Side-chain recognition between a nanobody and a Pectobacterium protein

The surface covered by the nanobody was a largely helical patch of leucine, valine and alanine, bordered by glutamine and aspartate. It belonged to the target, a hypothetical protein from Pectobacterium.

Target sequence: MLRDATLSQAAQQADQLCVLLLLLEQTHEQLSEVDMATALGLARDLSANPALWLLDEKQKQSQCREGNTPEKTEVSRD

Starting nanobody sequence: EVQLLESGGGEVQPGGSLRLSCAASGFTFSNDYMSWYRQAPGKQREWVSTILPIGLTFYAESVKGRFTISRDNAKNTLYLQMSSLRAEDTAVYYCAKGNKGKWNFEEAADSWGQGTLVTVKP

Co-folded model of the target and the binder:
């Protein structure tokens, strides 16, 4: 339940990041320094939850392999 | 369901101005990227402008300096103020919301209305 909401949020932010980068690719020569800095700051903010979600997921998979009971993996993956 | 209803098109003389509106419903308007596209007769749809939730705006080179995109989150409405209009701006203008895992302009508009015609008379 909480994982589904966190995954959905991370996916939306990753999607928005990709669109922002497309916009920047098309328009970077026309942007002021202030607007470019704002856009890059937003890109950094949009990347945070997707990155953290993936790193946490990778760590959970590693912890399940370190000798803990495999049944925990079933619950964590929902 | 997502609905986008464009209005404000019409005929104008070169150098004239128009303001297009797009009434949005069926999604959280304030959280989404919003865009305008246009399609001239016999041509492919082209991207015109995008506005982000935080208010940062982006424009195609062909309209930069003449068009201004804006949004009113209280009214769930997207606007395009067009000034210094030229014959090549004649097109049907479409409002579009964000994207759904498609990261190119041709596929970004999966929800738009029937469009509003802008005709700039020579």
């Amino acid at each position: 339940m909480l994982r589904d909401a966190t995954l959905s949020q991370a996916a939306q932010q990753a999607d928005q990041l990709c669109v922002l980068l497309l916009l920047l690719e098309q328009t970077h020569e026309q942007l002021s320094e202030v607007d470019m800095a704002t856009a890059l700051g937003l890109a950094r903010d949009l990347s945070a939850n997707p990155a953290l979600w993936l790193l946490d997921e990778k760590q959970k998979q590693s912890q399940c392999r370190e000798g803990n009971t495999p049944e925990k993996t079933e619950v964590s993956r929902d | 369901e997502v609905q986008l209803l464009e209005s404000g098109g019409g005929e104008v003389q070169p150098g004239g101005s128009l303001r297009l509106s797009c009434a949005a419903s069926g999604f959280t308007f304030s959280n989404d990227y919003m865009s305008w596209y246009r399609q001239a007769p016999g041509k492919q749809r082209e991207w015109v402008s995008t506005i982000l939730p935080i208010g940062l705006t982006f424009y195609a080179e062909s309209v930069k300096g003449r068009f201004t995109i804006s949004r009113d989150n209280a009214k769930n409405t997207l606007y395009l103020q067009m000034s210094s209009l030229r014959a090549e701006d004649t097109a049907v203008y479409y409002c579009a919301k964000g994207n759904k895992g498609k990261w190119n302009f041709e596929e970004a508009a999966d929800s738009w209305g029937q469009g509003t015609l802008v005709t700039v008379k020579p």

All structures and binding outcomes described here were computed predictions, with no experiment behind them. Each variant was compared with the parent sequence, meaning the best design up to that point. Residues are numbered sequentially along each chain, without an antibody numbering scheme, and every substitution was in the binder.

When F105D was put into the binder, predicted affinity for the target fell sharply. In CDR3, F105 had rested against target L22, L23 and Q26, whereas the variant could not be placed on the target with confidence. Aspartate probably failed because it offered little nonpolar surface and brought a charge beside two leucines.

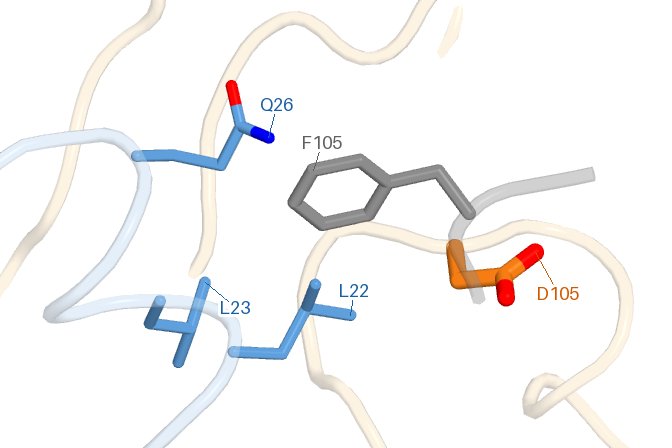
F105D laid onto the parent pose beside target L22, L23 and Q26, with the old side chain gray, the new one orange and target residues blue. In every panel, a dashed line is a polar contact in that particular model; the text counts only contacts that most of the models share.

The predicted verdict on N99K was that binding worsened. N99 of CDR3 had formed a hydrogen bond to target D15 and touched V19. Although lysine might seem a natural partner for aspartate, no reliable binding geometry emerged, which suggested that the long side chain was hard to accommodate.

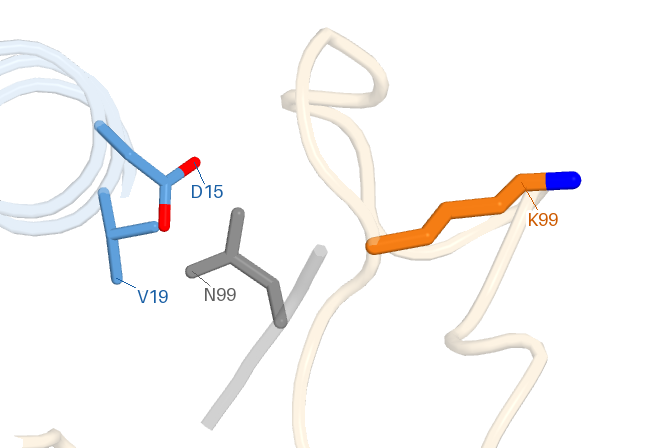
N99K with target D15 and V19.

L52T left the modelled hold on the target far looser than that of the parent sequence. L52 of CDR2 had only grazed target L20, L23 and L42, yet the variant had no dependable pose. Such light contacts did not explain so large a loss, though a shorter, more polar residue may have suited these leucines poorly.

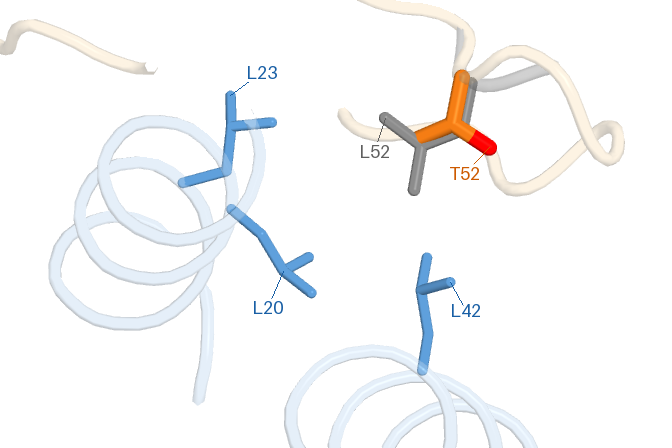
L52T laid onto the parent pose, with target L20, L23 and L42.

As a result of K100R, predicted affinity decreased greatly. K100 of CDR3 had made only marginal contact with target D15, and arginine preserved its positive charge, but the placement of the binder became uncertain. The contacts gave no clear reason for this response to a conservative substitution.

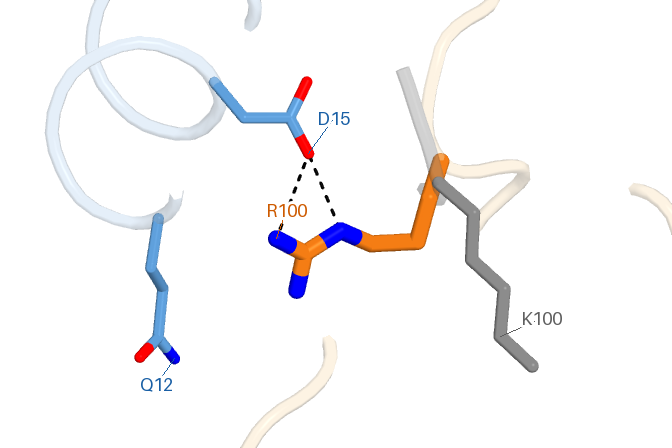
K100R with target Q12 and D15.

As a variant of the parent sequence, G101K was predicted to be a much weaker binder. G101 of CDR3 had hydrogen-bonded to target D15 through its backbone, and with lysine there was no convincing complex. Glycine permits backbone angles that other residues resist, so the loop may have needed it to approach the aspartate.

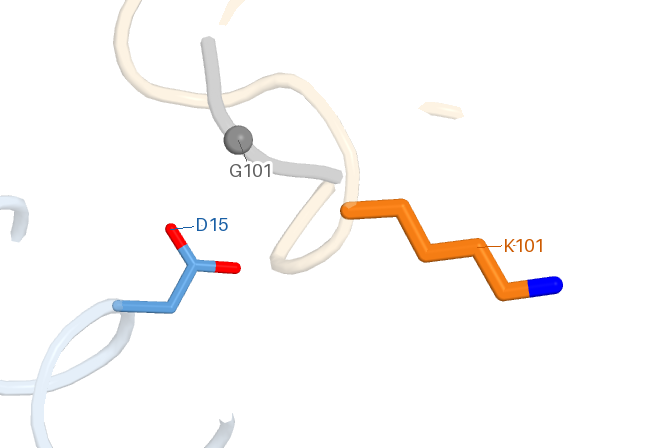
G101K laid onto the parent pose, with target D15.

For F105L, the computed verdict was a gain. Leucine kept the ring's contacts with target L22, L23 and Q26. Elsewhere, binder W47, N99 and A108 gained contacts with target Q26, Q16 and V19, respectively, while binder N31 lost its backbone hydrogen bond to Q16 and binder W103 its contact with C18. A smaller hydrophobic residue may have let the surrounding surfaces settle together. F105L entered the parent sequence.

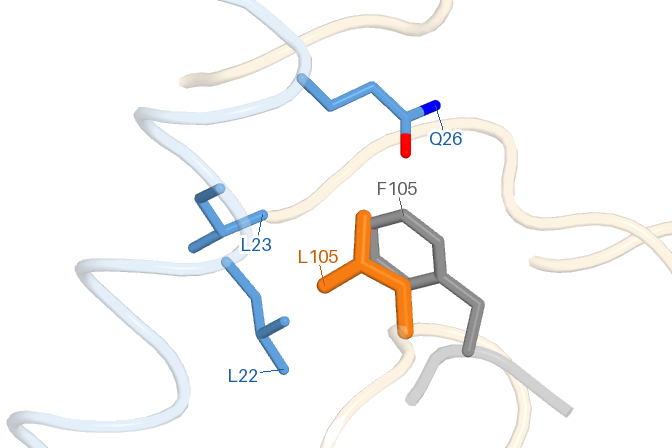
F105L with target L22, L23 and Q26.

With T50M in the binder, expected affinity dropped steeply. T50 of CDR2 had lain against target L23, and methionine reached both L23 and V19. Binder W103 regained target C18, while framework residue W47 lost target Q26. The added contacts thus brought no net benefit, possibly because the longer side chain crowded its neighbours.

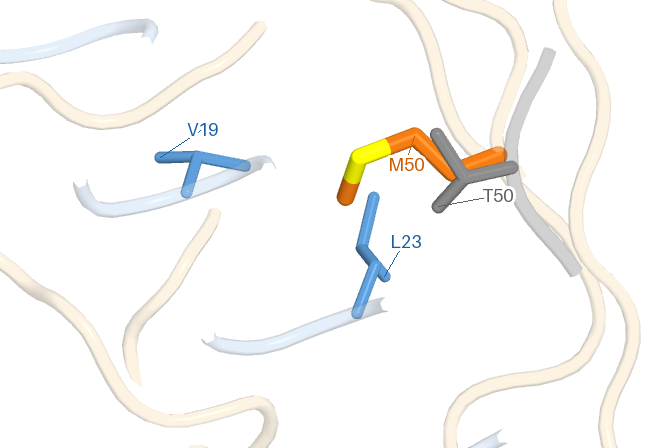
T50M with target V19 and L23.

The verdict on N99S was improved binding in the prediction. In the current parent sequence, the asparagine touched target Q16 and V19, and serine did the same, so the contacts did not account for the gain. Taken with the lysine variant, the result suggested a preference for a small side chain. N99S was carried forward with F105L.

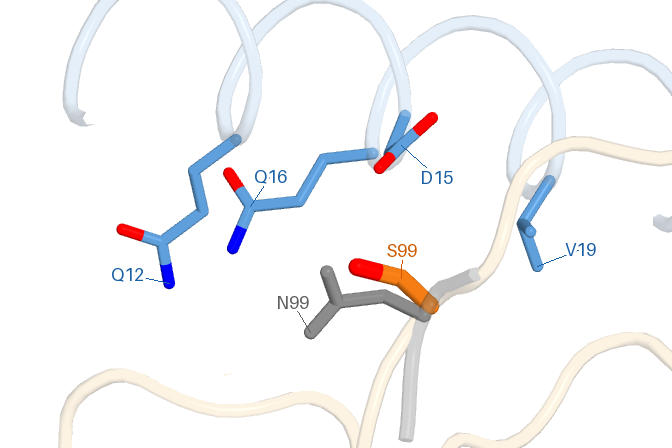
N99S with target Q12, D15, Q16 and V19.

I54F made the predicted grip on the target much looser. Both side chains at this CDR2 position met target L42, but binder Y33 lost its hydrogen bond to the backbone of target Q16, and binder S99 lost contact with Q16 and V19. The bulkier ring may have kept its local contact at the cost of displacing the other loops.

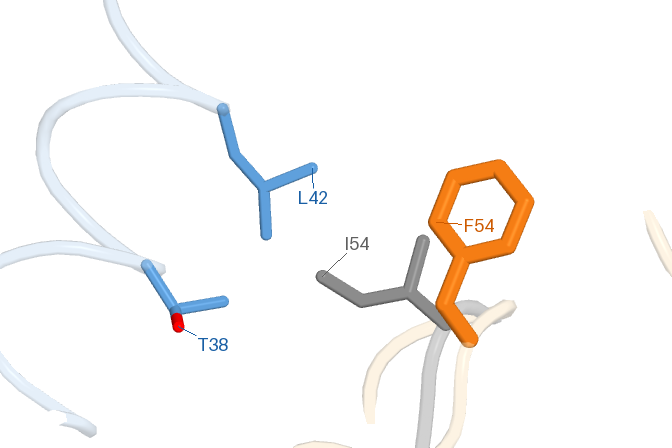
I54F with target T38 and L42.

Following Y33Q, computed affinity decreased by a wide margin. Y33 of CDR1 had hydrogen-bonded to the backbone of target Q16 while lying against Q16 and V19. Glutamine only brushed those residues, and binder F58 lost contact with target T27. An ability to form hydrogen bonds apparently could not replace the reach and broad face of tyrosine.

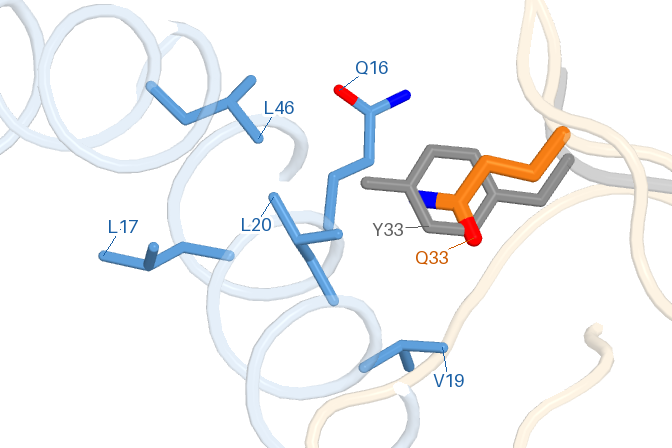
Y33Q with target Q16, L17, V19, L20 and L46.

The D32A variant was predicted to bind about as well as the parent sequence. D32 of CDR1 had scarcely reached target Q12, and alanine made no persistent contact. The carboxylate therefore seemed to contribute little, and the substitution was not retained.

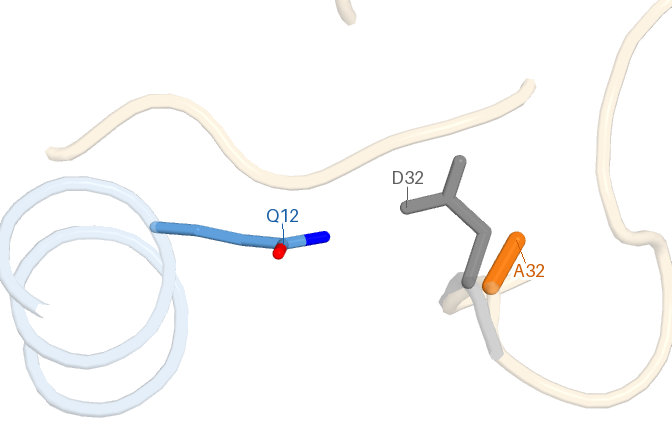
D32A with target Q12.

W103F received a neutral verdict in the computation. In this comparison, tryptophan and phenylalanine at this CDR3 position each made only glancing contact with target L22. Ring size appeared to matter little, and the parent sequence kept W103.

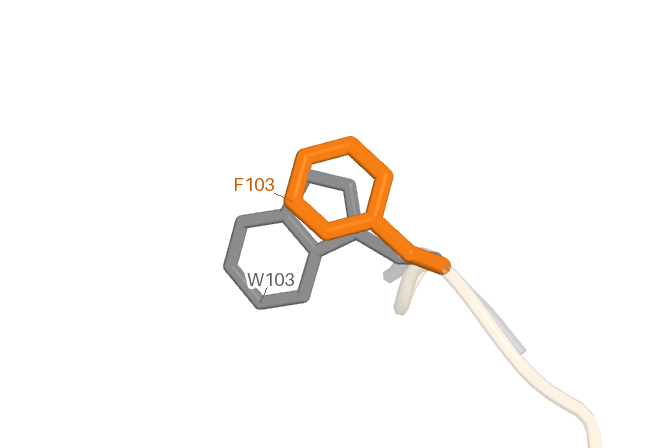
W103F, with no target residue close enough to be drawn.

When G98M was introduced, predicted affinity rose. G98 of CDR3 had made no lasting contact with the target, whereas methionine reached V19, and binder Y33 gained contact with target L20. Binder S99 exchanged its contacts with target Q16 and V19 for a hydrogen bond to D15, and the backbone hydrogen bond to D15 passed from binder G101 to K100. Covering the valine with a nonpolar side chain plausibly freed serine for a polar partner. G98M joined the parent sequence.

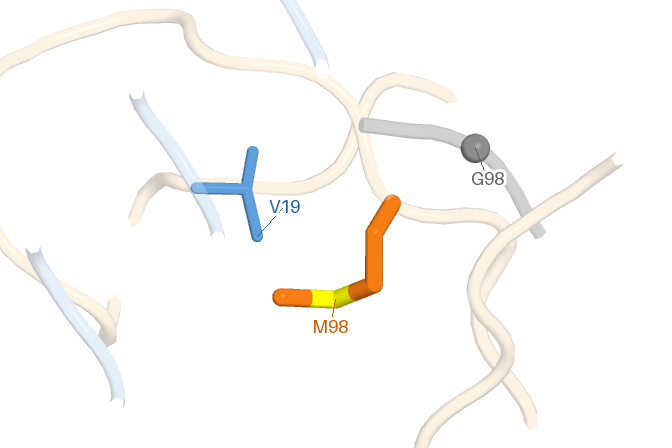
G98M with target V19.

For Y33S, the modelled verdict was greatly worsened binding. Tyrosine by now touched target Q16, V19, L20 and L23 and retained its hydrogen bond to the Q16 backbone. Serine maintained none of these, and binder W103 lost target C18 and L22. As with glutamine, a polar group without the ring seemed insufficient.

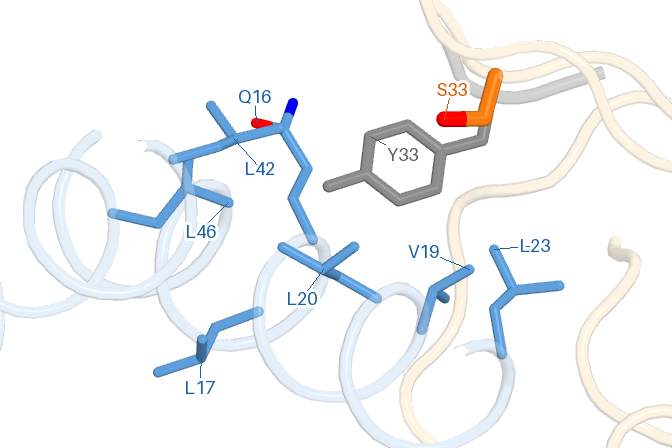
Y33S with target residues including Q16, V19, L20 and L23.

L105Y left the predicted hold on the target far looser. Leucine had sat against target L22, L23 and Q26, but the binder shifted and tyrosine only skimmed target A51 and L55. Binder W47, F58 and M98 lost target Q26, T27 and V19, respectively. Since phenylalanine had been accommodated in an earlier background, the added hydroxyl may have made the ring too long or too polar for the site.

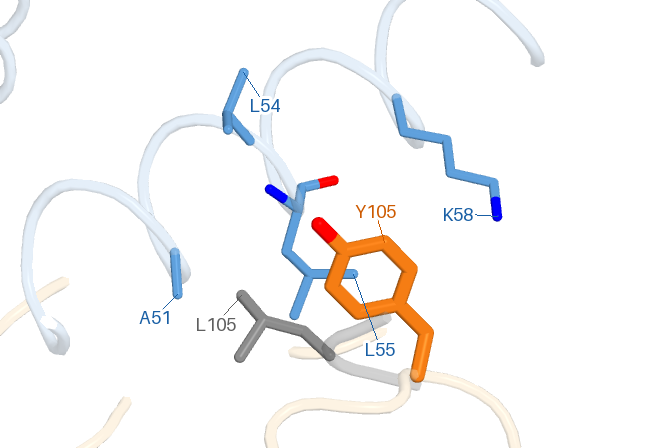
L105Y with the parent binder laid onto the variant's pose, beside target A51, L54, L55 and K58.

After W103D, expected affinity held at about the same level. Tryptophan had contacted target C18 and L22 in this parent sequence, while aspartate only just reached L22. Together with W103F, this implied that the indole's contacts added little, despite its size. The substitution was not carried forward.

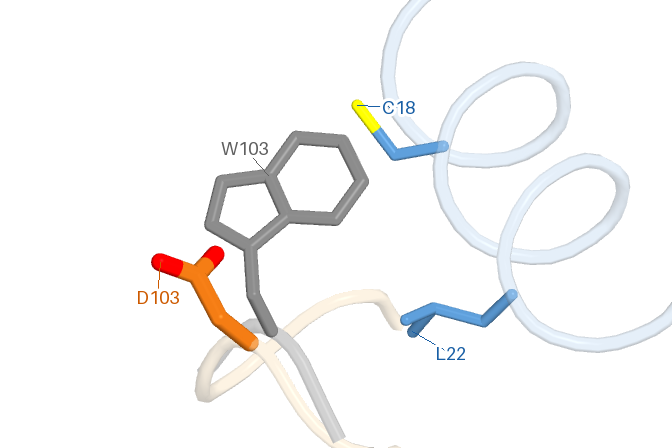
W103D with target C18 and L22.

The best design overall carried G98M/N99S/F105L, all in CDR3. It was predicted to bind far better than the starting nanobody, and its interface was modelled with confidence.

Final nanobody sequence: EVQLLESGGGEVQPGGSLRLSCAASGFTFSNDYMSWYRQAPGKQREWVSTILPIGLTFYAESVKGRFTISRDNAKNTLYLQMSSLRAEDTAVYYCAKMSKGKWNLEEAADSWGQGTLVTVKP

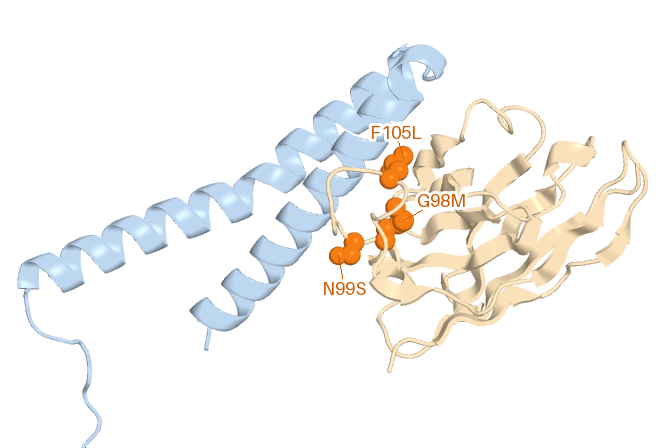
The whole final complex, with the target pale blue, the binder pale orange and the side chains that differ from the start as orange spheres.

The predictions favored a closely fitted nonpolar cover over target V19, L20, L22 and L23. In the binder, this meant tyrosine at position 33, combining a broad ring with a hydrogen bond to the target backbone, methionine at 98 to reach the valine, and leucine at 105. Target D15 was met by a small polar side chain at binder position 99 and by the adjoining loop backbone. Binder W47, T50 and F58 also surrounded target L23, and binder L56 covered target D35 and A39, although W47, L56 and F58 were never varied.

The predictions disfavored extra bulk at binder positions 50 and 54, loss of the ring at 33, threonine in place of L52, and aspartate or tyrosine at 105. Near target D15, they favored keeping K100 and G101 and avoiding lysine at 99, despite the apparent appeal of another opposite charge. Positions 32 and 103 tolerated the substitutions tried. On this surface, the fit of a side chain appeared to count for more than its size or the mere presence of a contact.